Student: The target is an Hpt domain-containing protein from Coriobacteriia: MDEKDIAILRNANIDYEDITDRFEGNEALYLKLAELFLSDPHMANIKAAFTEGNLGEAERESHALKGVAGNLSLTSLHQLATRMNDLLKAHDEQAATALLPQLDEAYSEAIQALRAVLGK

The starting antibody Fv, numbered sequentially along each chain, is: VH: EVQLVESGGGLVQPGRSLRLSCTASGFKLKHFYVSWVRQAPGKGLEWVAEIQAEIYDYHTEYAESVKGRFTISRDDSKSIVYLQMNSLRTEDTALYYCTRVFIMELSGSDEFEGWMGVWGKGTTVTVSS VL: DIQMTQSPSSVSASVGDRVTITCRASQSIYSLLNWYQQKPGKAPKLLIYAASTLHSGVPSRFSGSGSGTDFTLTISSLQPEDFASYFCQQSYSYPYTFGGGTKVEME

Structure prediction before any mutation:
Amino acid sequence: MDEKDIAILRNANIDYEDITDRFEGNEALYLKLAELFLSDPHMANIKAAFTEGNLGEAERESHALKGVAGNLSLTSLHQLATRMNDLLKAHDEQAATALLPQLDEAYSEAIQALRAVLGK
Amino acid sequence: EVQLVESGGGLVQPGRSLRLSCTASGFKLKHFYVSWVRQAPGKGLEWVAEIQAEIYDYHTEYAESVKGRFTISRDDSKSIVYLQMNSLRTEDTALYYCTRVFIMELSGSDEFEGWMGVWGKGTTVTVSS
Amino acid sequence: DIQMTQSPSSVSASVGDRVTITCRASQSIYSLLNWYQQKPGKAPKLLIYAASTLHSGVPSRFSGSGSGTDFTLTISSLQPEDFASYFCQQSYSYPYTFGGGTKVEME
């Protein structure tokens, strides 16, 4: 990745230093996993679960999104997915519903940044 | 420079305890799983225990041969992983390595891929009367 | 527990030889298999992960193949520094298990 790509990541609160630490400079591996994330279903499944009133499913899907976002150093998305999962575990449906737009925005921003770096 | 340094090995009698330490430097330990792997003299490699990363709430797993006797723990603020070994037996005699395990989730799967990319030099534990 | 059966247990070879080591899992582990090299008195060193992906800094003469239950490590042209022991290891499920090792020694 060049400095332009790194700036795109940082502007989306994707922790490039964390990526370098975790992947030990293997940027090709990171980008391969980032490309797979572009089709990750968890955010769509969270939204569908809220629409259906299936908060157990929302809890399970938010837990999965938390893990994937953490592995890819998507700092904003990881923090919000963690908070969503915690609220659902605590059965705080009102706070979880209120958080959903912020979670979706963080997801969209991460996707947009990763697409730009991948040239897609 | 990425390093793992084990310490705390020694000669002990059966039934006694030892605590091994693994000190990490050159990276943020909280991102990684850490395993202990042992090798008896002239023998192969045996996985002993693992402690998962912060994002997985530090979950622990153990080989059946050590379950109930050994405890793995970590202090990420000090960059140290511990292996508390109680009720030691002669068959626990080995060179003990700590290893840094890289983990990634395979997209669309609940499976995690992991590999031991960084190894310490090991610390020797001898259990003998 | 997943048993890892590694063969041969030893091989005598000369510099320039093609060396093939096999590893068989007692059940499918998909591609979740790693290969390690260990020289006497040294810690193991990762060579290959995910069955076929070379770890950084590993020479291209090393290659891995296989999926499911049957896996192969190949050294296309053995070099003097390749005389060592080699271990496969599955990372599919706890407890992680290693093959018994293959010692590659000078003929």

Tutor: Every structure and outcome here is a computed prediction, not a laboratory measurement.

Student: How does VH H31P with F102S compare with the starting design in affinity?

Tutor: It is predicted to fall short, so the start remains our working design. Neither version settles reliably on the target, which leaves no contacts to explain the drop.

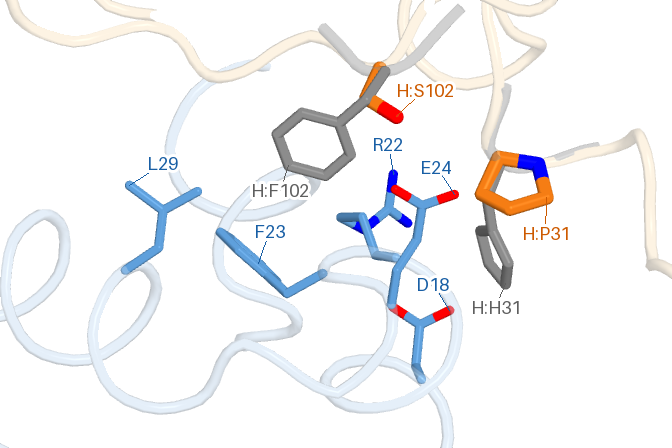
VH H31P and F102S near target Asp18, Arg22, Phe23, Glu24 and Leu29, with old side chains gray, new ones orange and target residues blue. Dashes in these pictures mark polar contacts in a single prediction; the discussion ignores those that don't recur across predictions.

Student: Is binding worse or better with VH H31Y?

Tutor: Far better, by prediction, and this becomes the working design. With histidine the binding pose is uncertain; now VH Tyr31 hydrogen-bonds to target Asp18 and rests against Asp18, Asp21 and Arg22. Its larger ring and hydroxyl probably suit this charged stretch of helix.

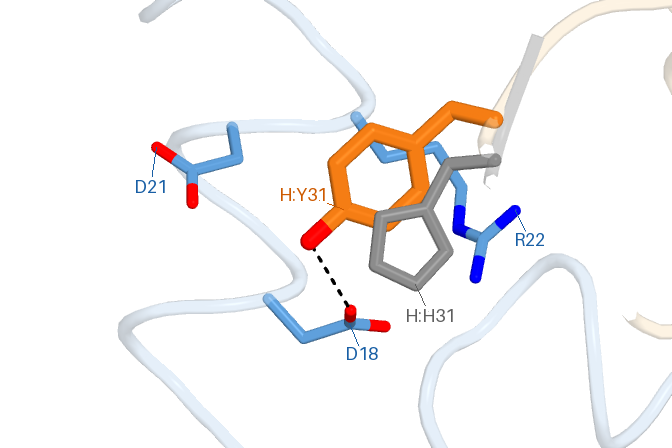
VH H31Y with target Asp18, Asp21 and Arg22.

Student: Before I order VH Y56F, does it hurt binding?

Tutor: No, it should be essentially neutral, and we keep tyrosine. VH Tyr56 hydrogen-bonds to target Asn71 and the Gly67 backbone. Phenylalanine loses both bonds but still touches Gly67 and adds target His63, suggesting the hydroxyl is dispensable.

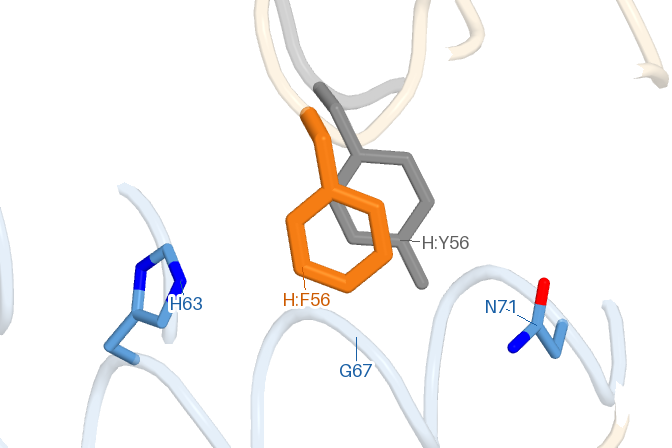
VH Y56F with target His63, Gly67 and Asn71.

Student: How does VH Y31H with V34I compare with the working design?

Tutor: Its predicted affinity falls far short. VH His31 hydrogen-bonds to target Asp18 and Arg22 but lacks tyrosine's packing against Asp18. VH residue 34 makes no lasting contact either way. Given the H31Y round, losing tyrosine is the likely cause.

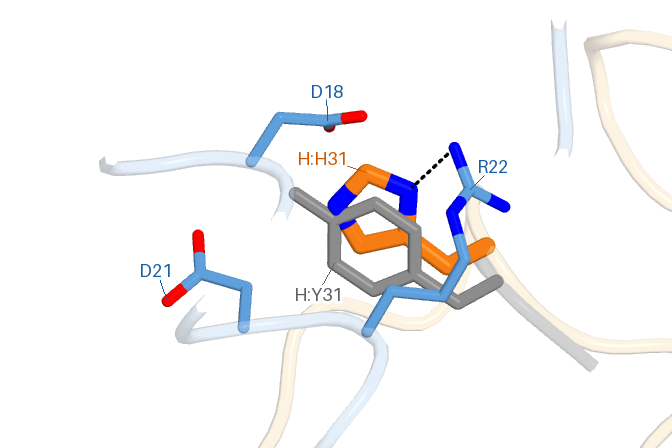
VH Y31H with target Asp18, Asp21 and Arg22.

Student: Is binding worse or better with VH M104V and S107P?

Tutor: Far better in the model, so both changes carry forward. VH Val104 touches target Leu33, as methionine does. Where VH Ser107 meets only target Leu36, proline reaches Leu33, Leu36, Phe37 and Val68. Its nonpolar ring plausibly fits this hydrophobic patch and stiffens the loop, though the round cannot separate the two changes. VH Phe32 also gains contact with target Glu24, VH Tyr56 leans on target Asn71, and VH Glu105 hydrogen-bonds to the target's Val68 backbone.

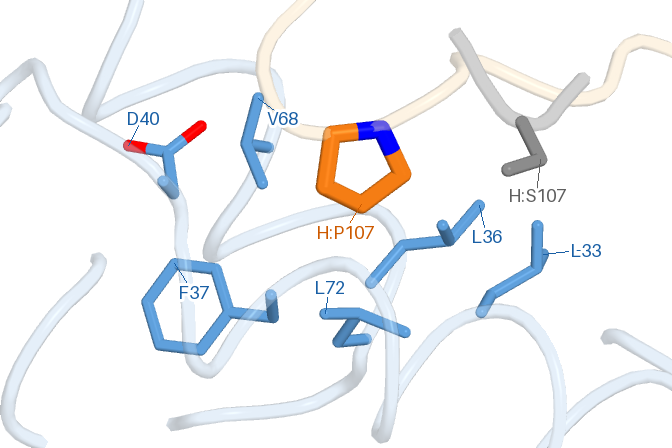
VH S107P, with the old binder laid onto the new pose, among target Leu33, Leu36, Phe37 and Val68.

Student: Would VH F102L with G108N hurt binding?

Tutor: Yes, predicted binding suffers badly. VH Phe102 lies against target Phe23 and Leu29, whereas leucine only grazes Arg22. VH Asn108 trades glycine's backbone hydrogen bond to target Asp40 for a bond to Ser39 and packing against Leu36 and Ser39. Some contacts with target Asn71 also go. Either change could be responsible.

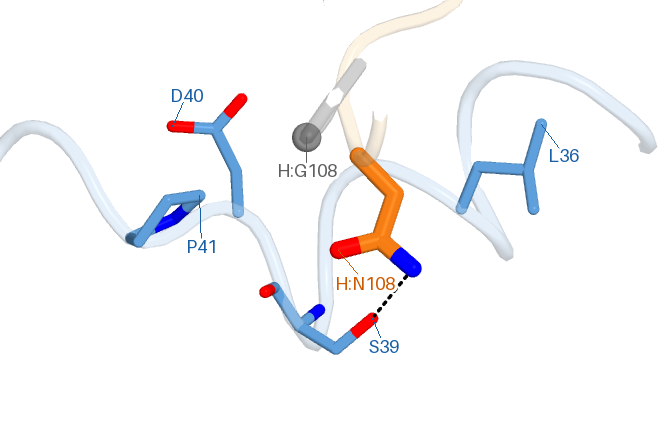
VH G108N with target Leu36, Ser39, Asp40 and Pro41.

Student: How does VH E105Q compare in affinity?

Tutor: It is computed to match the working design closely, so glutamate stays. VH Glu105 hydrogen-bonds to target Asn71 and the Val68 backbone. Glutamine lies along target Gly67, Val68 and Asn71 and bonds to Asn71 through its own backbone, while VH Tyr56 lets go of that residue. The gains and losses seem to cancel.

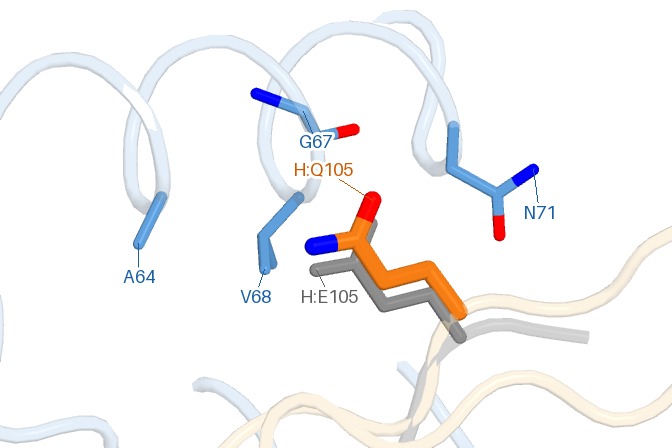
VH E105Q with target Ala64, Gly67, Val68 and Asn71.

Student: Is binding worse or better with VH E113L?

Tutor: Neither; the prediction is about the same. Neither side chain holds a contact with the target, which may explain the indifference. Elsewhere, target Asn71 gains contact with VH Val104 but loses packing from VH Tyr56 and its bond to VH Glu105.

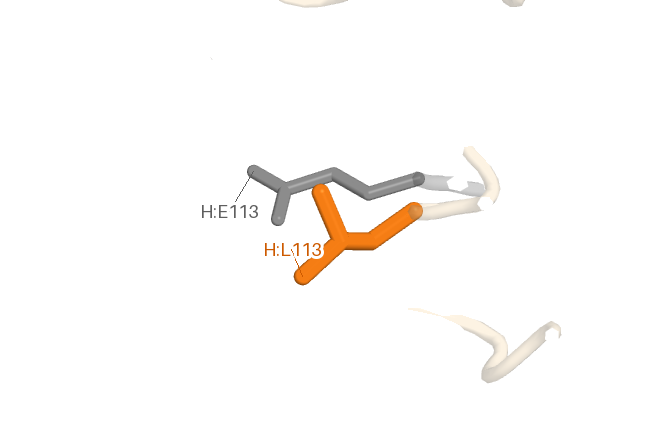
VH E113L, with no target residue close enough to draw.

Student: Does combining VH E105Q and E113L do any harm?

Tutor: No, the pair is expected to be neutral, and it is not kept. VH Gln105 again touches target Val68 and replaces glutamate's hydrogen bonds with a backbone bond to Asn71, while VH Leu113 stays unengaged. Losing the bond between VH Asp110 and target His42 brings no evident net cost.

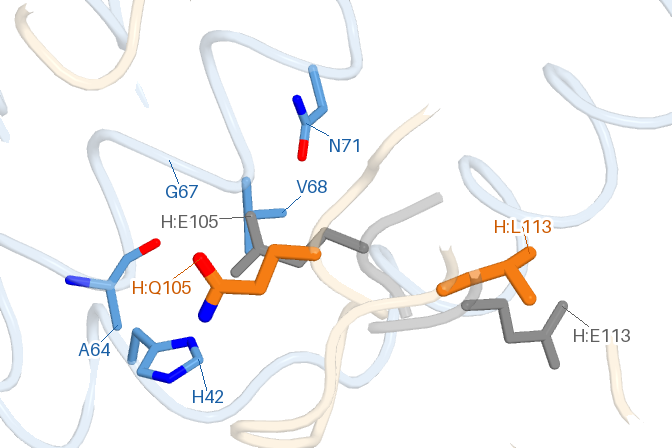
VH E105Q and E113L with target His42, Ala64, Gly67, Val68 and Asn71.

Student: Where does VH A53D stand against the working design?

Tutor: About level in modelled affinity, so alanine stays. It has no stable contact, and aspartate merely brushes target Arg22 and Asn71. No salt bridge appears, so the added charge probably has little to work with.

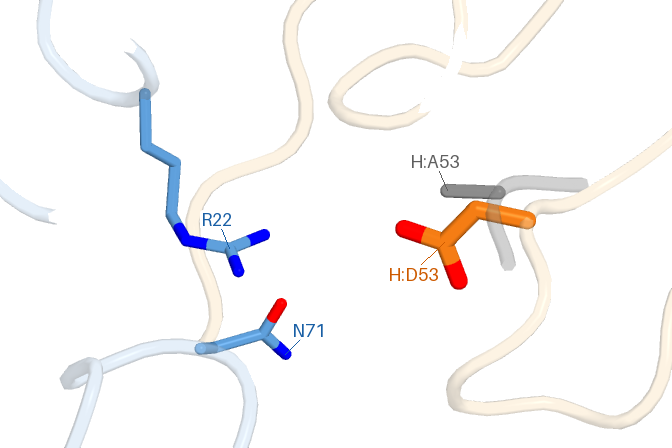
VH A53D with target Arg22 and Asn71.

Student: Is binding worse or better with VH F32I and Y56W?

Tutor: Far worse, the model predicts. In the working design, VH Phe32 rests on target Glu24, and VH Tyr56 on target Gly67 and Asn71. With both replaced, no dependable pose emerges. Lost aromatic packing or tryptophan's bulk might be responsible, but we cannot tell which.

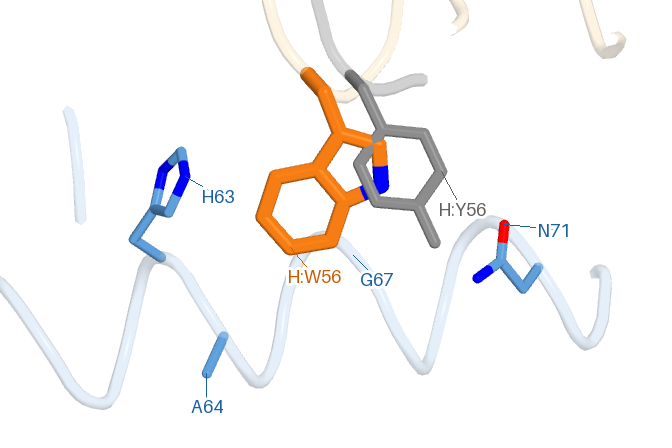
VH Y56W with target His63, Ala64, Gly67 and Asn71.

Student: Before VH Y56R goes on my order sheet, does it hurt?

Tutor: No, predicted binding holds about steady, and tyrosine stays. Arginine leaves target Gly67 and Asn71 to hydrogen-bond with the side chain and backbone of His63. VH Glu105 loses its earlier hydrogen bonds, but its backbone and that of VH Ile103 now bond to target Asn71, perhaps compensating.

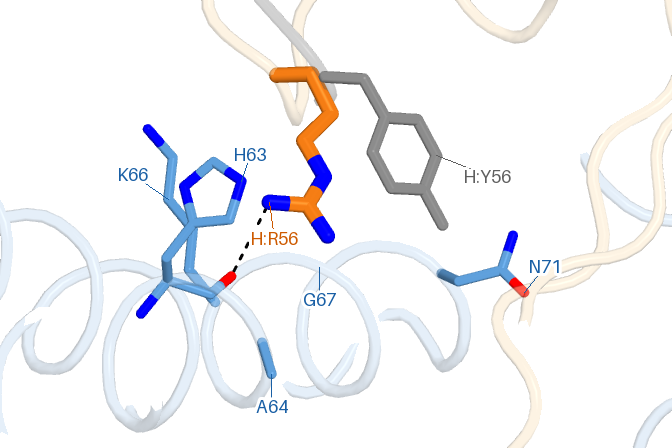
VH Y56R with target His63, Ala64, Lys66, Gly67 and Asn71.

Student: And how does VH Y56P compare?

Tutor: It falls short in predicted affinity. Proline exchanges tyrosine's contacts with target Gly67 and Asn71 for a backbone hydrogen bond to Lys66. VH Asp57 loses its salt bridge to that lysine, and target Asn71 loses contacts from VH Ile55 and Glu105. Since phenylalanine and arginine are tolerated, proline's constrained backbone may be distorting the loop.

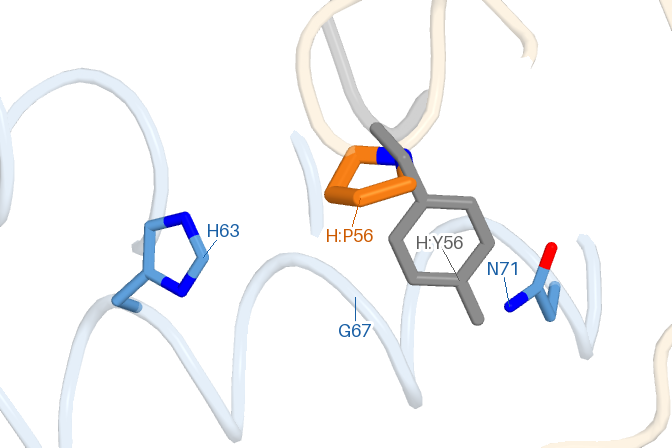
VH Y56P with target His63, Gly67 and Asn71.

Student: Is binding worse or better with VH E105Q and G108V?

Tutor: Better, by prediction, and both are kept. VH Val108 preserves glycine's backbone bond to target Asp40 and adds packing against Ser39. VH Gln105 keeps the bond to the target's Val68 backbone, adds one to the Ala64 backbone, and uses its own backbone to bond with Asn71. The gain comes despite VH Tyr56 releasing target Asn71 and VH Asp110 nearing the like-charged target Asp40. E105Q alone is neutral, so valine or the pairing probably accounts for it.

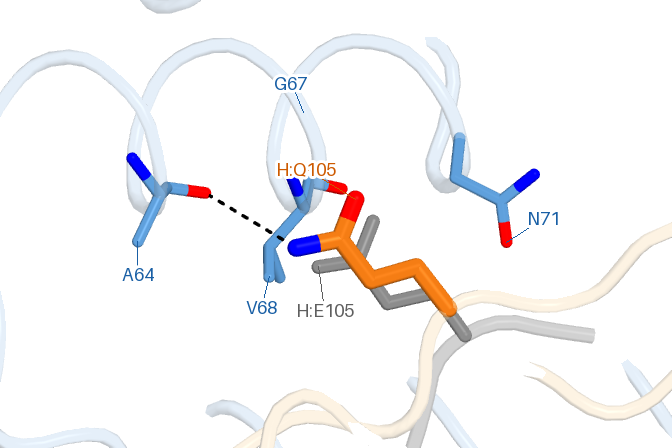
VH E105Q with target Ala64, Gly67, Val68 and Asn71.

Student: Which variant ranks highest overall?

Tutor: The one carrying VH H31Y, M104V, E105Q, S107P and G108V, with VL unchanged. It is predicted to bind far better than the start: VH: EVQLVESGGGLVQPGRSLRLSCTASGFKLKYFYVSWVRQAPGKGLEWVAEIQAEIYDYHTEYAESVKGRFTISRDDSKSIVYLQMNSLRTEDTALYYCTRVFIVQLPVSDEFEGWMGVWGKGTTVTVSS VL: DIQMTQSPSSVSASVGDRVTITCRASQSIYSLLNWYQQKPGKAPKLLIYAASTLHSGVPSRFSGSGSGTDFTLTISSLQPEDFASYFCQQSYSYPYTFGGGTKVEME

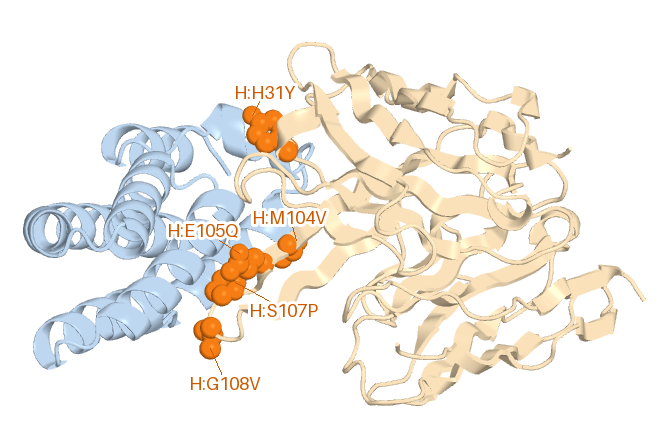
The final complex, with the target pale blue, the binder pale orange and side chains that differ from the start as orange spheres.

Student: What does this target want from a binder?

Tutor: The predictions favor an interface carried by the VH loops. The clearest preference is tyrosine at VH 31, against target Asp18, Asp21 and Arg22. Paired changes suggest nonpolar side chains for the hydrophobic surface: VH Phe102 on target Phe23 and Leu29, VH Val104 and Pro107 around target Leu33, and VH Val108 beside target Ser39. VH 105 accepts glutamate or glutamine near target Val68 and Asn71. VH Lys28, Asp57 and Arg100 form modelled salt bridges with target Asp21, Lys66 and Glu24, respectively, though no round changes them.

The changes at VH 53 and 113 matter little, and VH 56 accepts tyrosine, phenylalanine or arginine. The predictions argue against histidine at VH 31, proline at VH 56, and the VH pairs H31P with F102S, F102L with G108N, and F32I with Y56W, each of which removes a phenylalanine from the interface.